Side-chain swaps in a minibinder against a Chloroflexota methylmalonyl-CoA epimerase

The site on this methylmalonyl-CoA epimerase posed a mixed chemical problem: its strands placed histidines and glutamates beside hydrophobic side chains, with lysines and arginine on the flanking helices. A binder had to cover nonpolar surface while accommodating polar groups that would otherwise face water. All structures here were generated by a model, and all effects on binding were predicted from them rather than measured.

Target sequence: MPFKIDHIAIVVENIEDALHVYRDALGLPLERIEDVPIEGVRTAFLPLPNGGGEIELVQPTQPDTGVAKFLRKRGEGIHHICLTVNDIEAAMRTLSARGLQVLEETPRLGAQGQKYVFIHPKSAHGVLLELYEKPE

Starting binder, 65 residues: MKKYSSFFSSSLKRINQLYKFLIEKLKKSGKDNEELIAALEKNSGGDLDAFFDLLDALSPDDLRR

The two are predicted to dock like this:
Amino acid sequence: MPFKIDHIAIVVENIEDALHVYRDALGLPLERIEDVPIEGVRTAFLPLPNGGGEIELVQPTQPDTGVAKFLRKRGEGIHHICLTVNDIEAAMRTLSARGLQVLEETPRLGAQGQKYVFIHPKSAHGVLLELYEKPE
Amino acid sequence: MKKYSSFFSSSLKRINQLYKFLIEKLKKSGKDNEELIAALEKNSGGDLDAFFDLLDALSPDDLRR
Repeated sequence: MPFKIDHIAIVVENIEDALHVYRDALGLPLERIEDVPIEGVRTAFLPLPNGGGEIELVQPTQPDTGVAKFLRKRGEGIHHICLTVNDIEAAMRTLSARGLQVLEETPRLGAQGQKYVFIHPKSAHGVLLELYEKPE
Repeated sequence: MKKYSSFFSSSLKRINQLYKFLIEKLKKSGKDNEELIAALEKNSGGDLDAFFDLLDALSPDDLRR
């Protein structure tokens, strides 16, 4: 069952400064920047070549929000990793059989019916993993 | 305010939805931890320390609910 990267979310203090690394030094194209006021963040999306997923740079835009507190407590760094699978129920069964704690018993649904689950970070050495179903 | 890009909205939105759902499970668990719940309600899943504290407070039975 192949997993692919959907995205790696990285909290940064300032997107423009981080673009010196990710766009200018690493050569990743900047696809877009979005303001997400309800979440108190600005996000930059940098696709990897050959459909390899995206780097998402996440900058807090308001004090005392969750991402702002992440930045204050942990500094800049990876927030979470999202992996895609083509059959999420099969992935959940396989991973549970292999001893990982999937947080949900059944997949949750996004607004367009996308299926997703999260893996308990204790199963992943402190990393918050998301599984997201993406049909091929 | 157009939301065309929200078609590919970040996992942060999904993380926060789960965070709020799990706070409700903690409230229903019957655990008397008003100070922790109040602190968690002032936060969101974007703060991973808060999210991990919430997960530590929930048992496997709580999560199944």

The binder engaged the site mainly through helix 1, helix 3 and the loop preceding helix 3. Each variant was made from, and compared with, the best design so far, called the parent.

Variant 1 combined S11W and R14Y in helix 1 with D47H in the loop. Ser11 had hydrogen-bonded to target His7, His80 and Glu130, while Arg14 and Asp47 had formed salt bridges with target Glu130 and Lys73, respectively. The set was predicted to be severely damaging. No reliable binding pose emerged, possibly because bulky rings had displaced well-matched polar groups, although no single swap could be blamed.

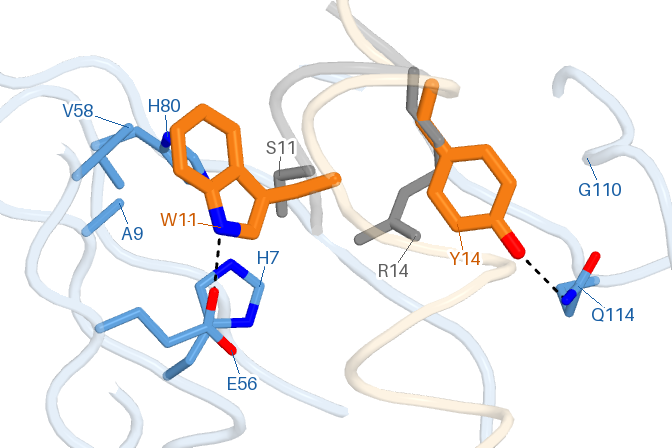
R14Y and S11W near target His7, Glu56 and His80, with old side chains in gray, new ones in orange and target residues in blue. In every panel, a dashed line is a polar contact in that particular model; only those that persist from model to model count as bonds in the text.

Variant 2 carried S10A, L12F and L63G. Leu12 in helix 1 had rested against target Glu39, Val41 and Val67; in the loops, Ser10 had lacked a steady partner and Leu63 had grazed target Gln101 and Leu103. The swaps were predicted to be tolerated, without gain, and were not kept. Phe12 reached target Val58, Val67, His79 and His80, but lost packing by binder Ile15 and Arg64 may have offset this.

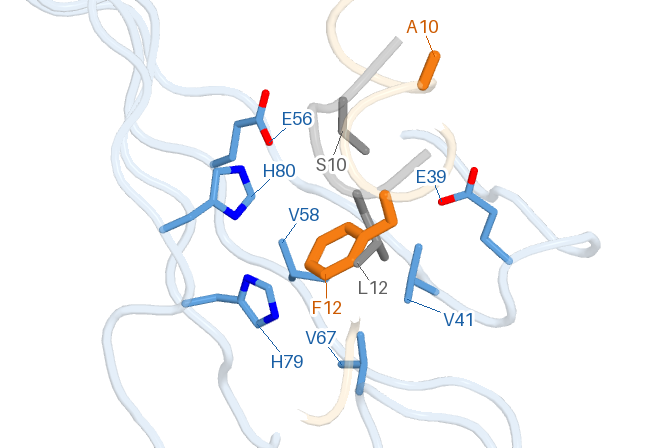
L12F and S10A, with target Glu39, Val58, Val67, His79 and His80.

Variant 3 introduced G46N in the loop before helix 3, where glycine had made a backbone hydrogen bond to target His79. This swap was predicted to stabilize the complex, and the variant became the parent. Asn46 kept that bond, packed against target Gly66 and His79, and hydrogen-bonded to target Glu39. Its amide probably helped by offering a donor to a carboxylate that glycine could not reach.

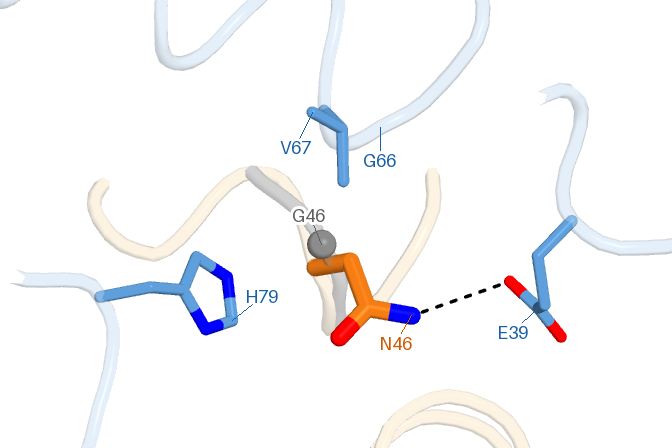
G46N among target Glu39, Gly66, Val67 and His79.

Variant 4 made the swap L18K in helix 1, whose leucine had lain against target Glu104 and Phe118. It was predicted to destabilize the complex greatly. The binder could no longer be placed with confidence. Despite the nearby glutamate, bringing a charge against the phenylalanine ring may have been too costly.

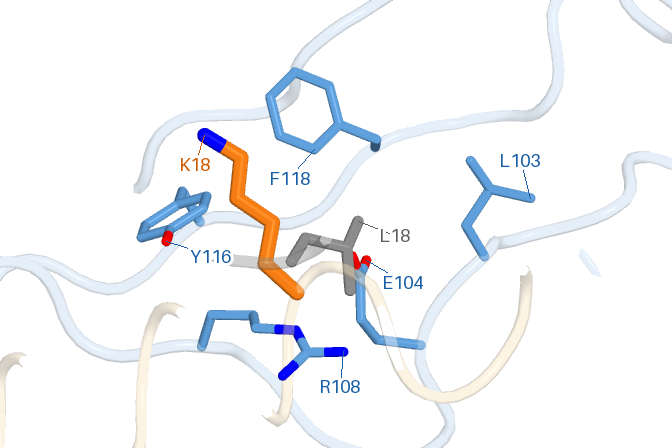
L18K beside target Leu103, Glu104, Arg108 and Phe118.

Variant 5 joined F8I, L12K and F52Y. The loop residue Phe8 had contacted target Phe45, Leu12 had met target Glu39 and Val41, and Phe52 in helix 3 had covered target Pro121 and Leu128. Together the swaps were predicted to be highly damaging. No dependable pose remained; added polarity at nonpolar contacts was a plausible cause, but the individual effects were unresolved.

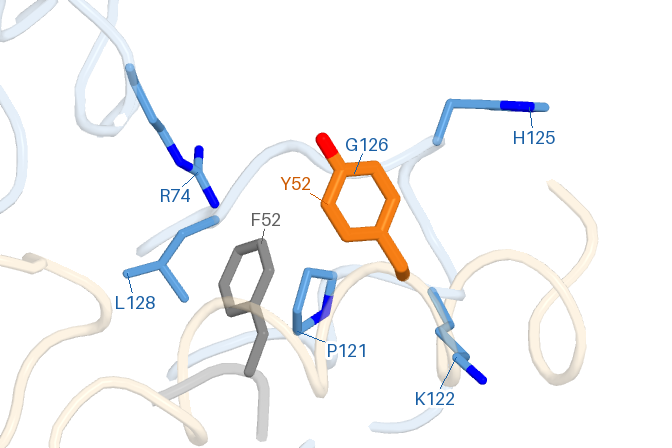
F52Y overlaid on the parent's pose, near target Pro121, Lys122 and Leu128.

Variant 6 brought together K13G and F21W in helix 1 and S44D in the loop. The old residues had only brushed the target: Lys13 at Glu39, Phe21 at Arg108, and Ser44 at Glu39 and Gly66. The combination was predicted to be advantageous and was carried forward with G46N. Trp21 packed against target Arg108, and Asp44 hydrogen-bonded to the backbone of target Gly66. Binder Arg14, Asn16 and Gln17 also regained starting contacts with target Tyr132, Glu39 and Tyr116, respectively. A broad indole suits arginine, and a carboxylate suits a backbone NH, but the credit could not be divided.

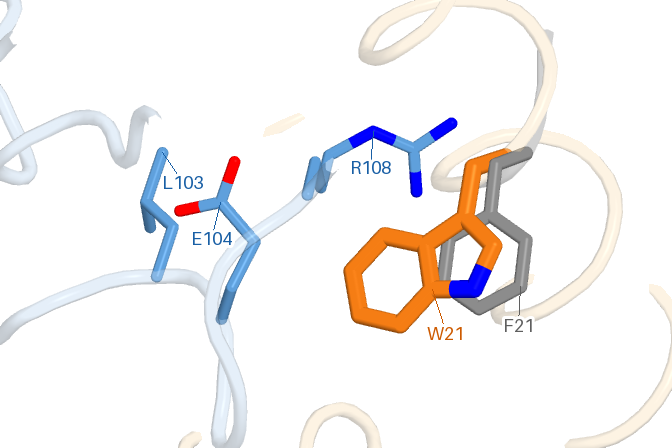
F21W with target Leu103, Glu104 and Arg108.

Variant 7 carried R64K in the C-terminal tail, where arginine had leaned on target Glu105. Predicted stability was essentially unchanged, and the parent stayed. Lys64 made the same contact, suggesting that either long, basic side chain would serve.

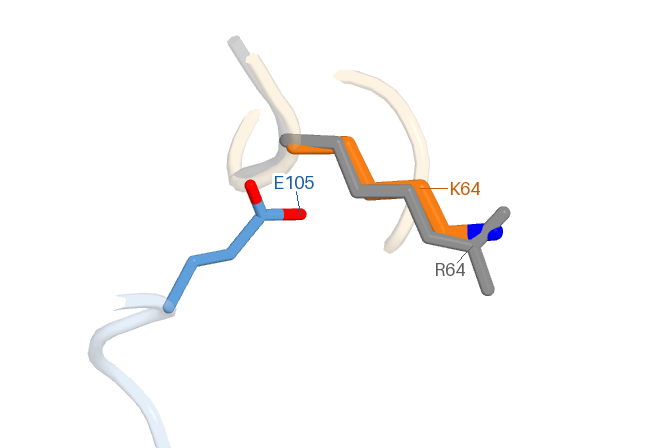
R64K next to target Glu105.

Variant 8 introduced F7H at a loop position with no persistent target contact. The swap was predicted to be neutral and was not retained. The new histidine also found no steady partner, which probably explained the indifference.

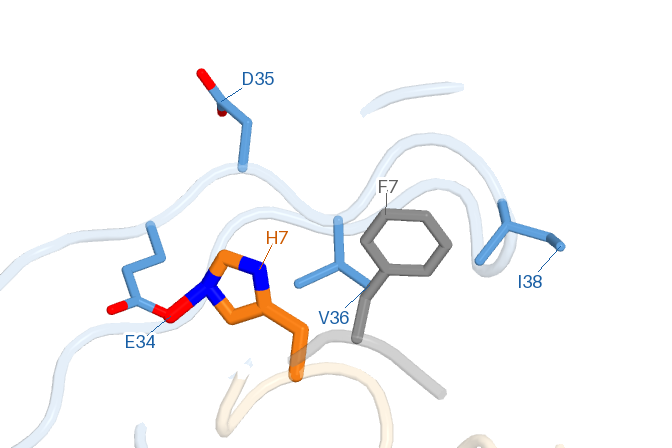
F7H, with target Glu34, Asp35, Val36 and Ile38.

Variant 9 combined the loop swaps Y4M, S9E and R65K. Of the old residues, only Tyr4 had approached the target, lightly, at Arg32. The set was predicted to be tolerated but did not replace the parent. Glu9 lay against target Gly110 and Ala111 and hydrogen-bonded to the latter's backbone, while Met4 and Lys65 stayed free. The contacts did not explain the lack of gain.

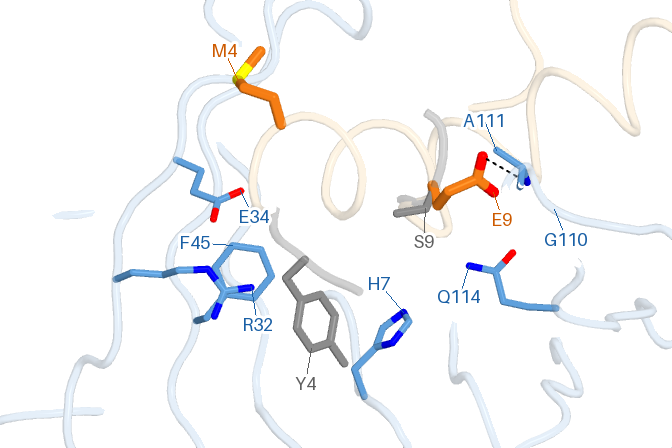
S9E and Y4M, with target Arg32, Gly110 and Ala111.

Variant 10 applied L18A to the leucine that touched target Glu104 and Phe118. Little change in stability was predicted, so leucine was kept. Ala18 still met target Phe118, while binder Gln17 and Trp21 gained contacts with target Arg108 and Leu103, respectively. Read alongside L18K, this suggested that nonpolar character mattered more here than size.

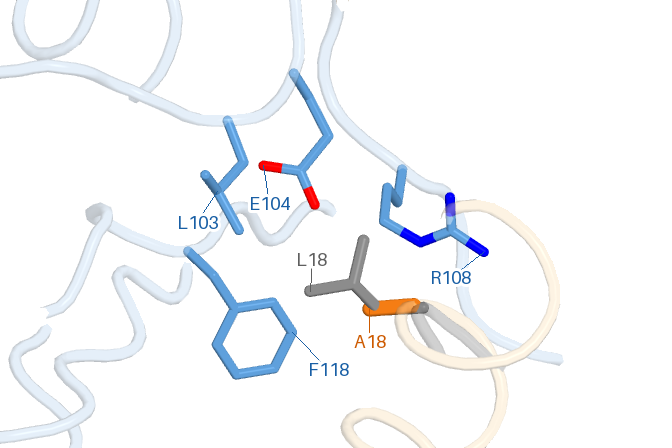
L18A near target Leu103, Glu104, Arg108 and Phe118.

Variant 11 placed L12R where leucine had contacted target Glu39, Val41 and Val67. Arginine was predicted to be tolerated, with no advantage over the parent. It formed salt bridges with target Glu39 and Glu56, and binder Ser10 replaced Asn16 as a hydrogen-bond partner of that Glu39. The new ion pairs may only have repaid the cost of stripping water from the charges.

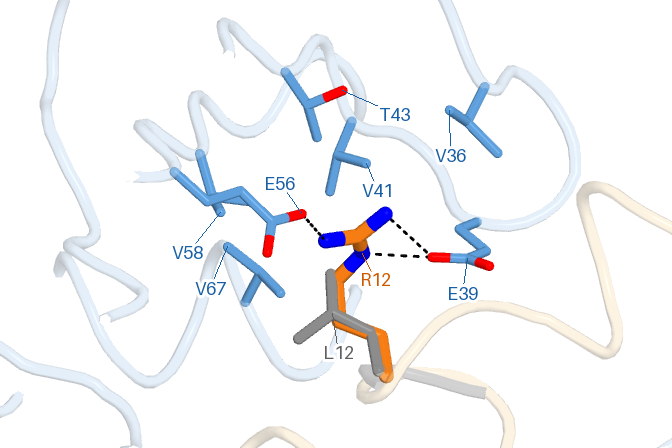
L12R amid target Glu39, Val41, Glu56 and Val67.

Variant 12 comprised S9K, L48M and F52M. Ser9 had been unengaged, while in helix 3 Leu48 had touched target Phe70 and His79, and Phe52 target Pro121 and Leu128. The predicted effect was neutral, and the parent stood. Met48 added target Arg74 and Leu128 to its contacts, whereas Met52 kept only Pro121 and Lys9 stayed free. One flexible methionine may have covered what the other gave up.

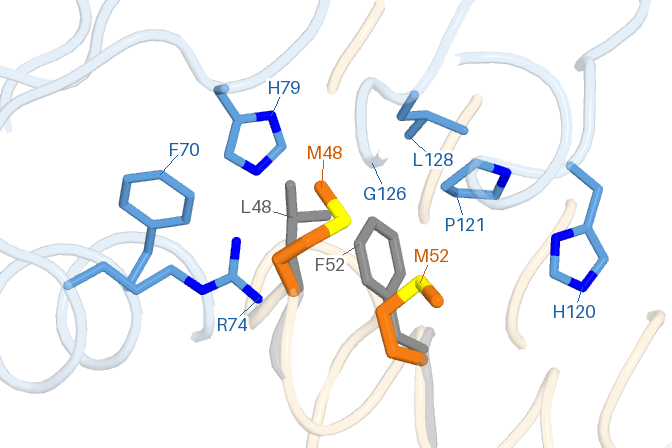
L48M and F52M, with target Phe70, Arg74, Pro121 and Leu128.

Variant 13 made the swap Y4E, removing a tyrosine that had skimmed target Arg32. It was predicted neither to stabilize nor to destabilize the complex and was set aside. Glu4 formed no lasting contact, consistent with a position at the margin of the interface.

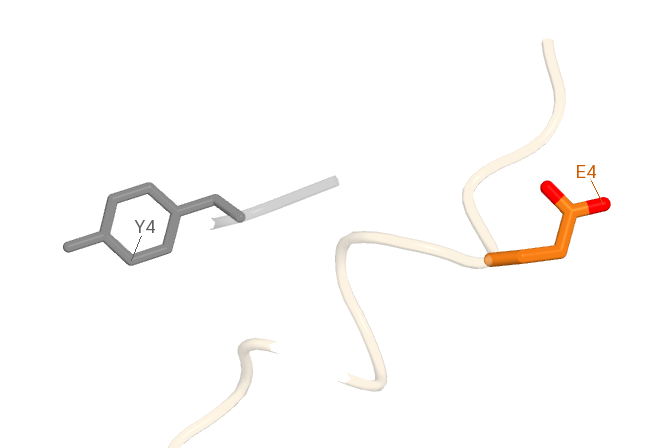
Y4E, with the parent overlaid on the new pose and no target residue close enough to draw.

Variant 14 introduced R14L in helix 1. Arg14 had packed against target Tyr116, Phe118 and Tyr132 and formed a salt bridge with target Glu130. This lone swap was predicted to destabilize the complex severely. Leu14 touched target His80 and Phe118 but lost the salt bridge and the tyrosines; binder Ser11 also lost its bond to target His80, and Leu12 its contact with target Val67. The site apparently needed arginine's combination of reach and positive charge, which the tyrosine in variant 1 also lacked.

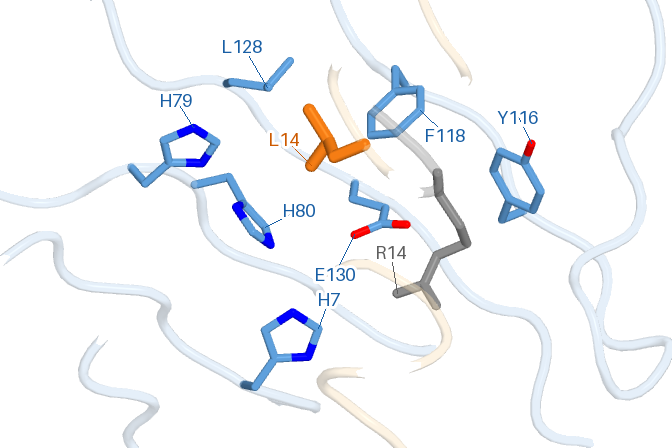
R14L among target His80, Tyr116, Phe118 and Glu130.

Variant 15 combined Y4L, Q17S and L55E. Tyr4 had grazed target Arg32, Gln17 in helix 1 had hydrogen-bonded to target Tyr116, and Leu55 in helix 3 had covered target Leu103, His120 and Pro121. A large destabilization was predicted. Ser17 bonded instead to target Arg108, Glu55 bonded to target His120 but left Leu103, and Leu4 brushed target Gln112. A carboxylate on a largely nonpolar patch, or the loss of the glutamine's bond, could have outweighed these new contacts.

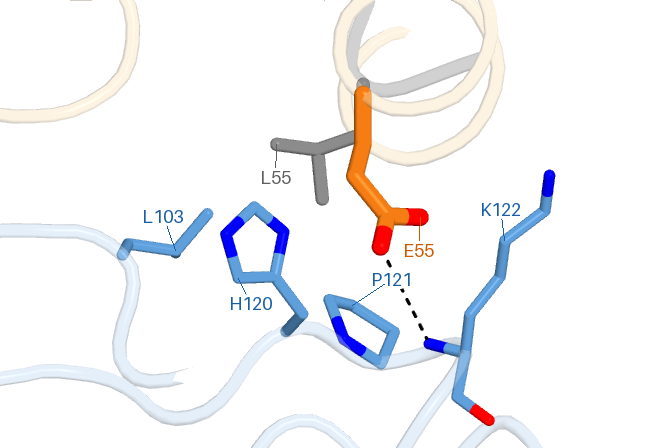
L55E beside target Leu103, His120, Pro121 and Lys122.

Variant 16 carried I15M, Q17E and L48F. Ile15 in helix 1 had nestled against target His80, Phe118 and Leu128, Gln17 had bonded to target Tyr116, and Leu48 had met target Phe70 and His79. The swaps were predicted to be strongly damaging. Met15 lost target His80, and Glu17 traded Tyr116 for a backbone hydrogen bond to target Arg108. Phe48 touched the same residues as the tolerated Met48, hinting that the fault lay in helix 1, although the ring's bulk could not be excluded.

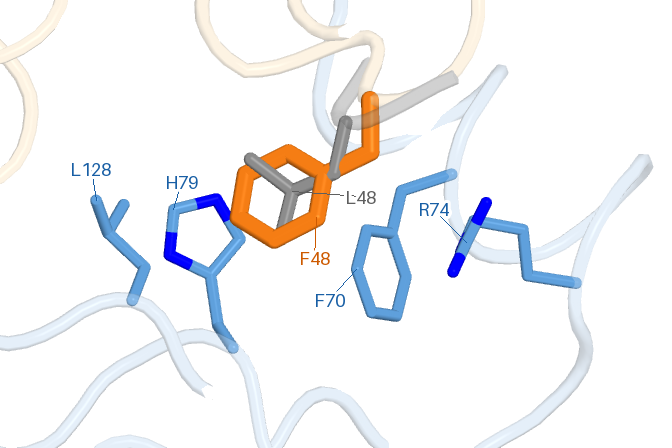
L48F with target Phe70, Arg74, His79 and Leu128.

Variant 17 joined N16A, Q17A and D47V. Asn16 and Gln17 had hydrogen-bonded to target Glu39 and Tyr116, respectively, and Asp47 had paired with target Lys73 while their backbones linked it to target Gly66. The set was predicted to be very damaging. No trustworthy pose was found, perhaps because polar anchors in both helix 1 and the loop were removed at once.

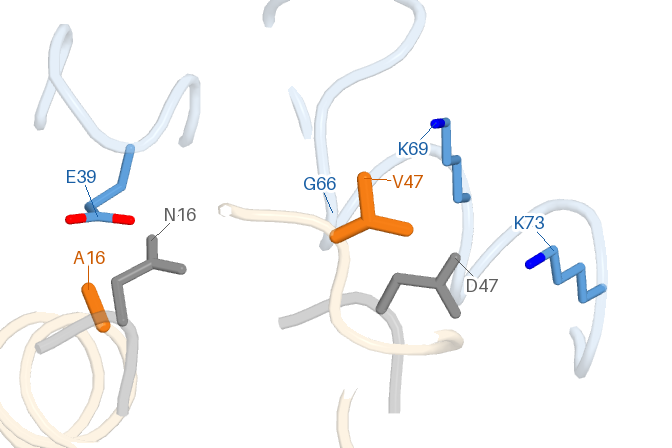
D47V and N16A overlaid on the parent's pose, near target Glu39, Gly66, Lys69 and Lys73.

The best design overall was variant 6, which carried K13G, F21W, S44D and G46N. Its interface was modelled with confidence, and its complex was predicted to be far more stable than the starting one.

Final binder: MKKYSSFFSSSLGRINQLYKWLIEKLKKSGKDNEELIAALEKNDGNDLDAFFDLLDALSPDDLRR

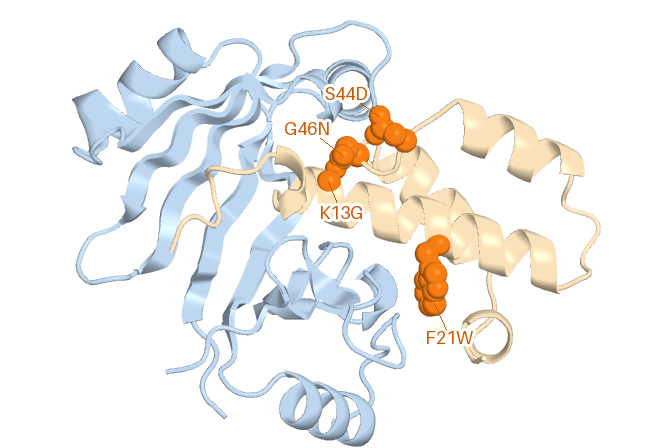
The whole final complex, with the target in pale blue, the binder in pale orange and side chains that differ from the start as orange spheres.

The predictions favored a binder with arginine at position 14, reaching target Glu130 among aromatic rings, and asparagine at 46, bonding to target Glu39; single swaps supported both. Binder Trp21 and Asp44 were favored as a group with Gly13. Nonpolar side chains at binder positions 15, 18, 48, 52 and 55 suited the surface around target Phe70, Phe118, Pro121 and Leu128, while binder Ser11, Asn16, Gln17 and Asp47 supplied polar anchors, although most of this evidence came from combined swaps. Binder position 12 accepted leucine, phenylalanine or arginine, and swaps near the termini offered little. The predictions argued against leucine at 14 and lysine at 18 and, less certainly, against a charge at 55 or the replacement of Gln17 or Asp47.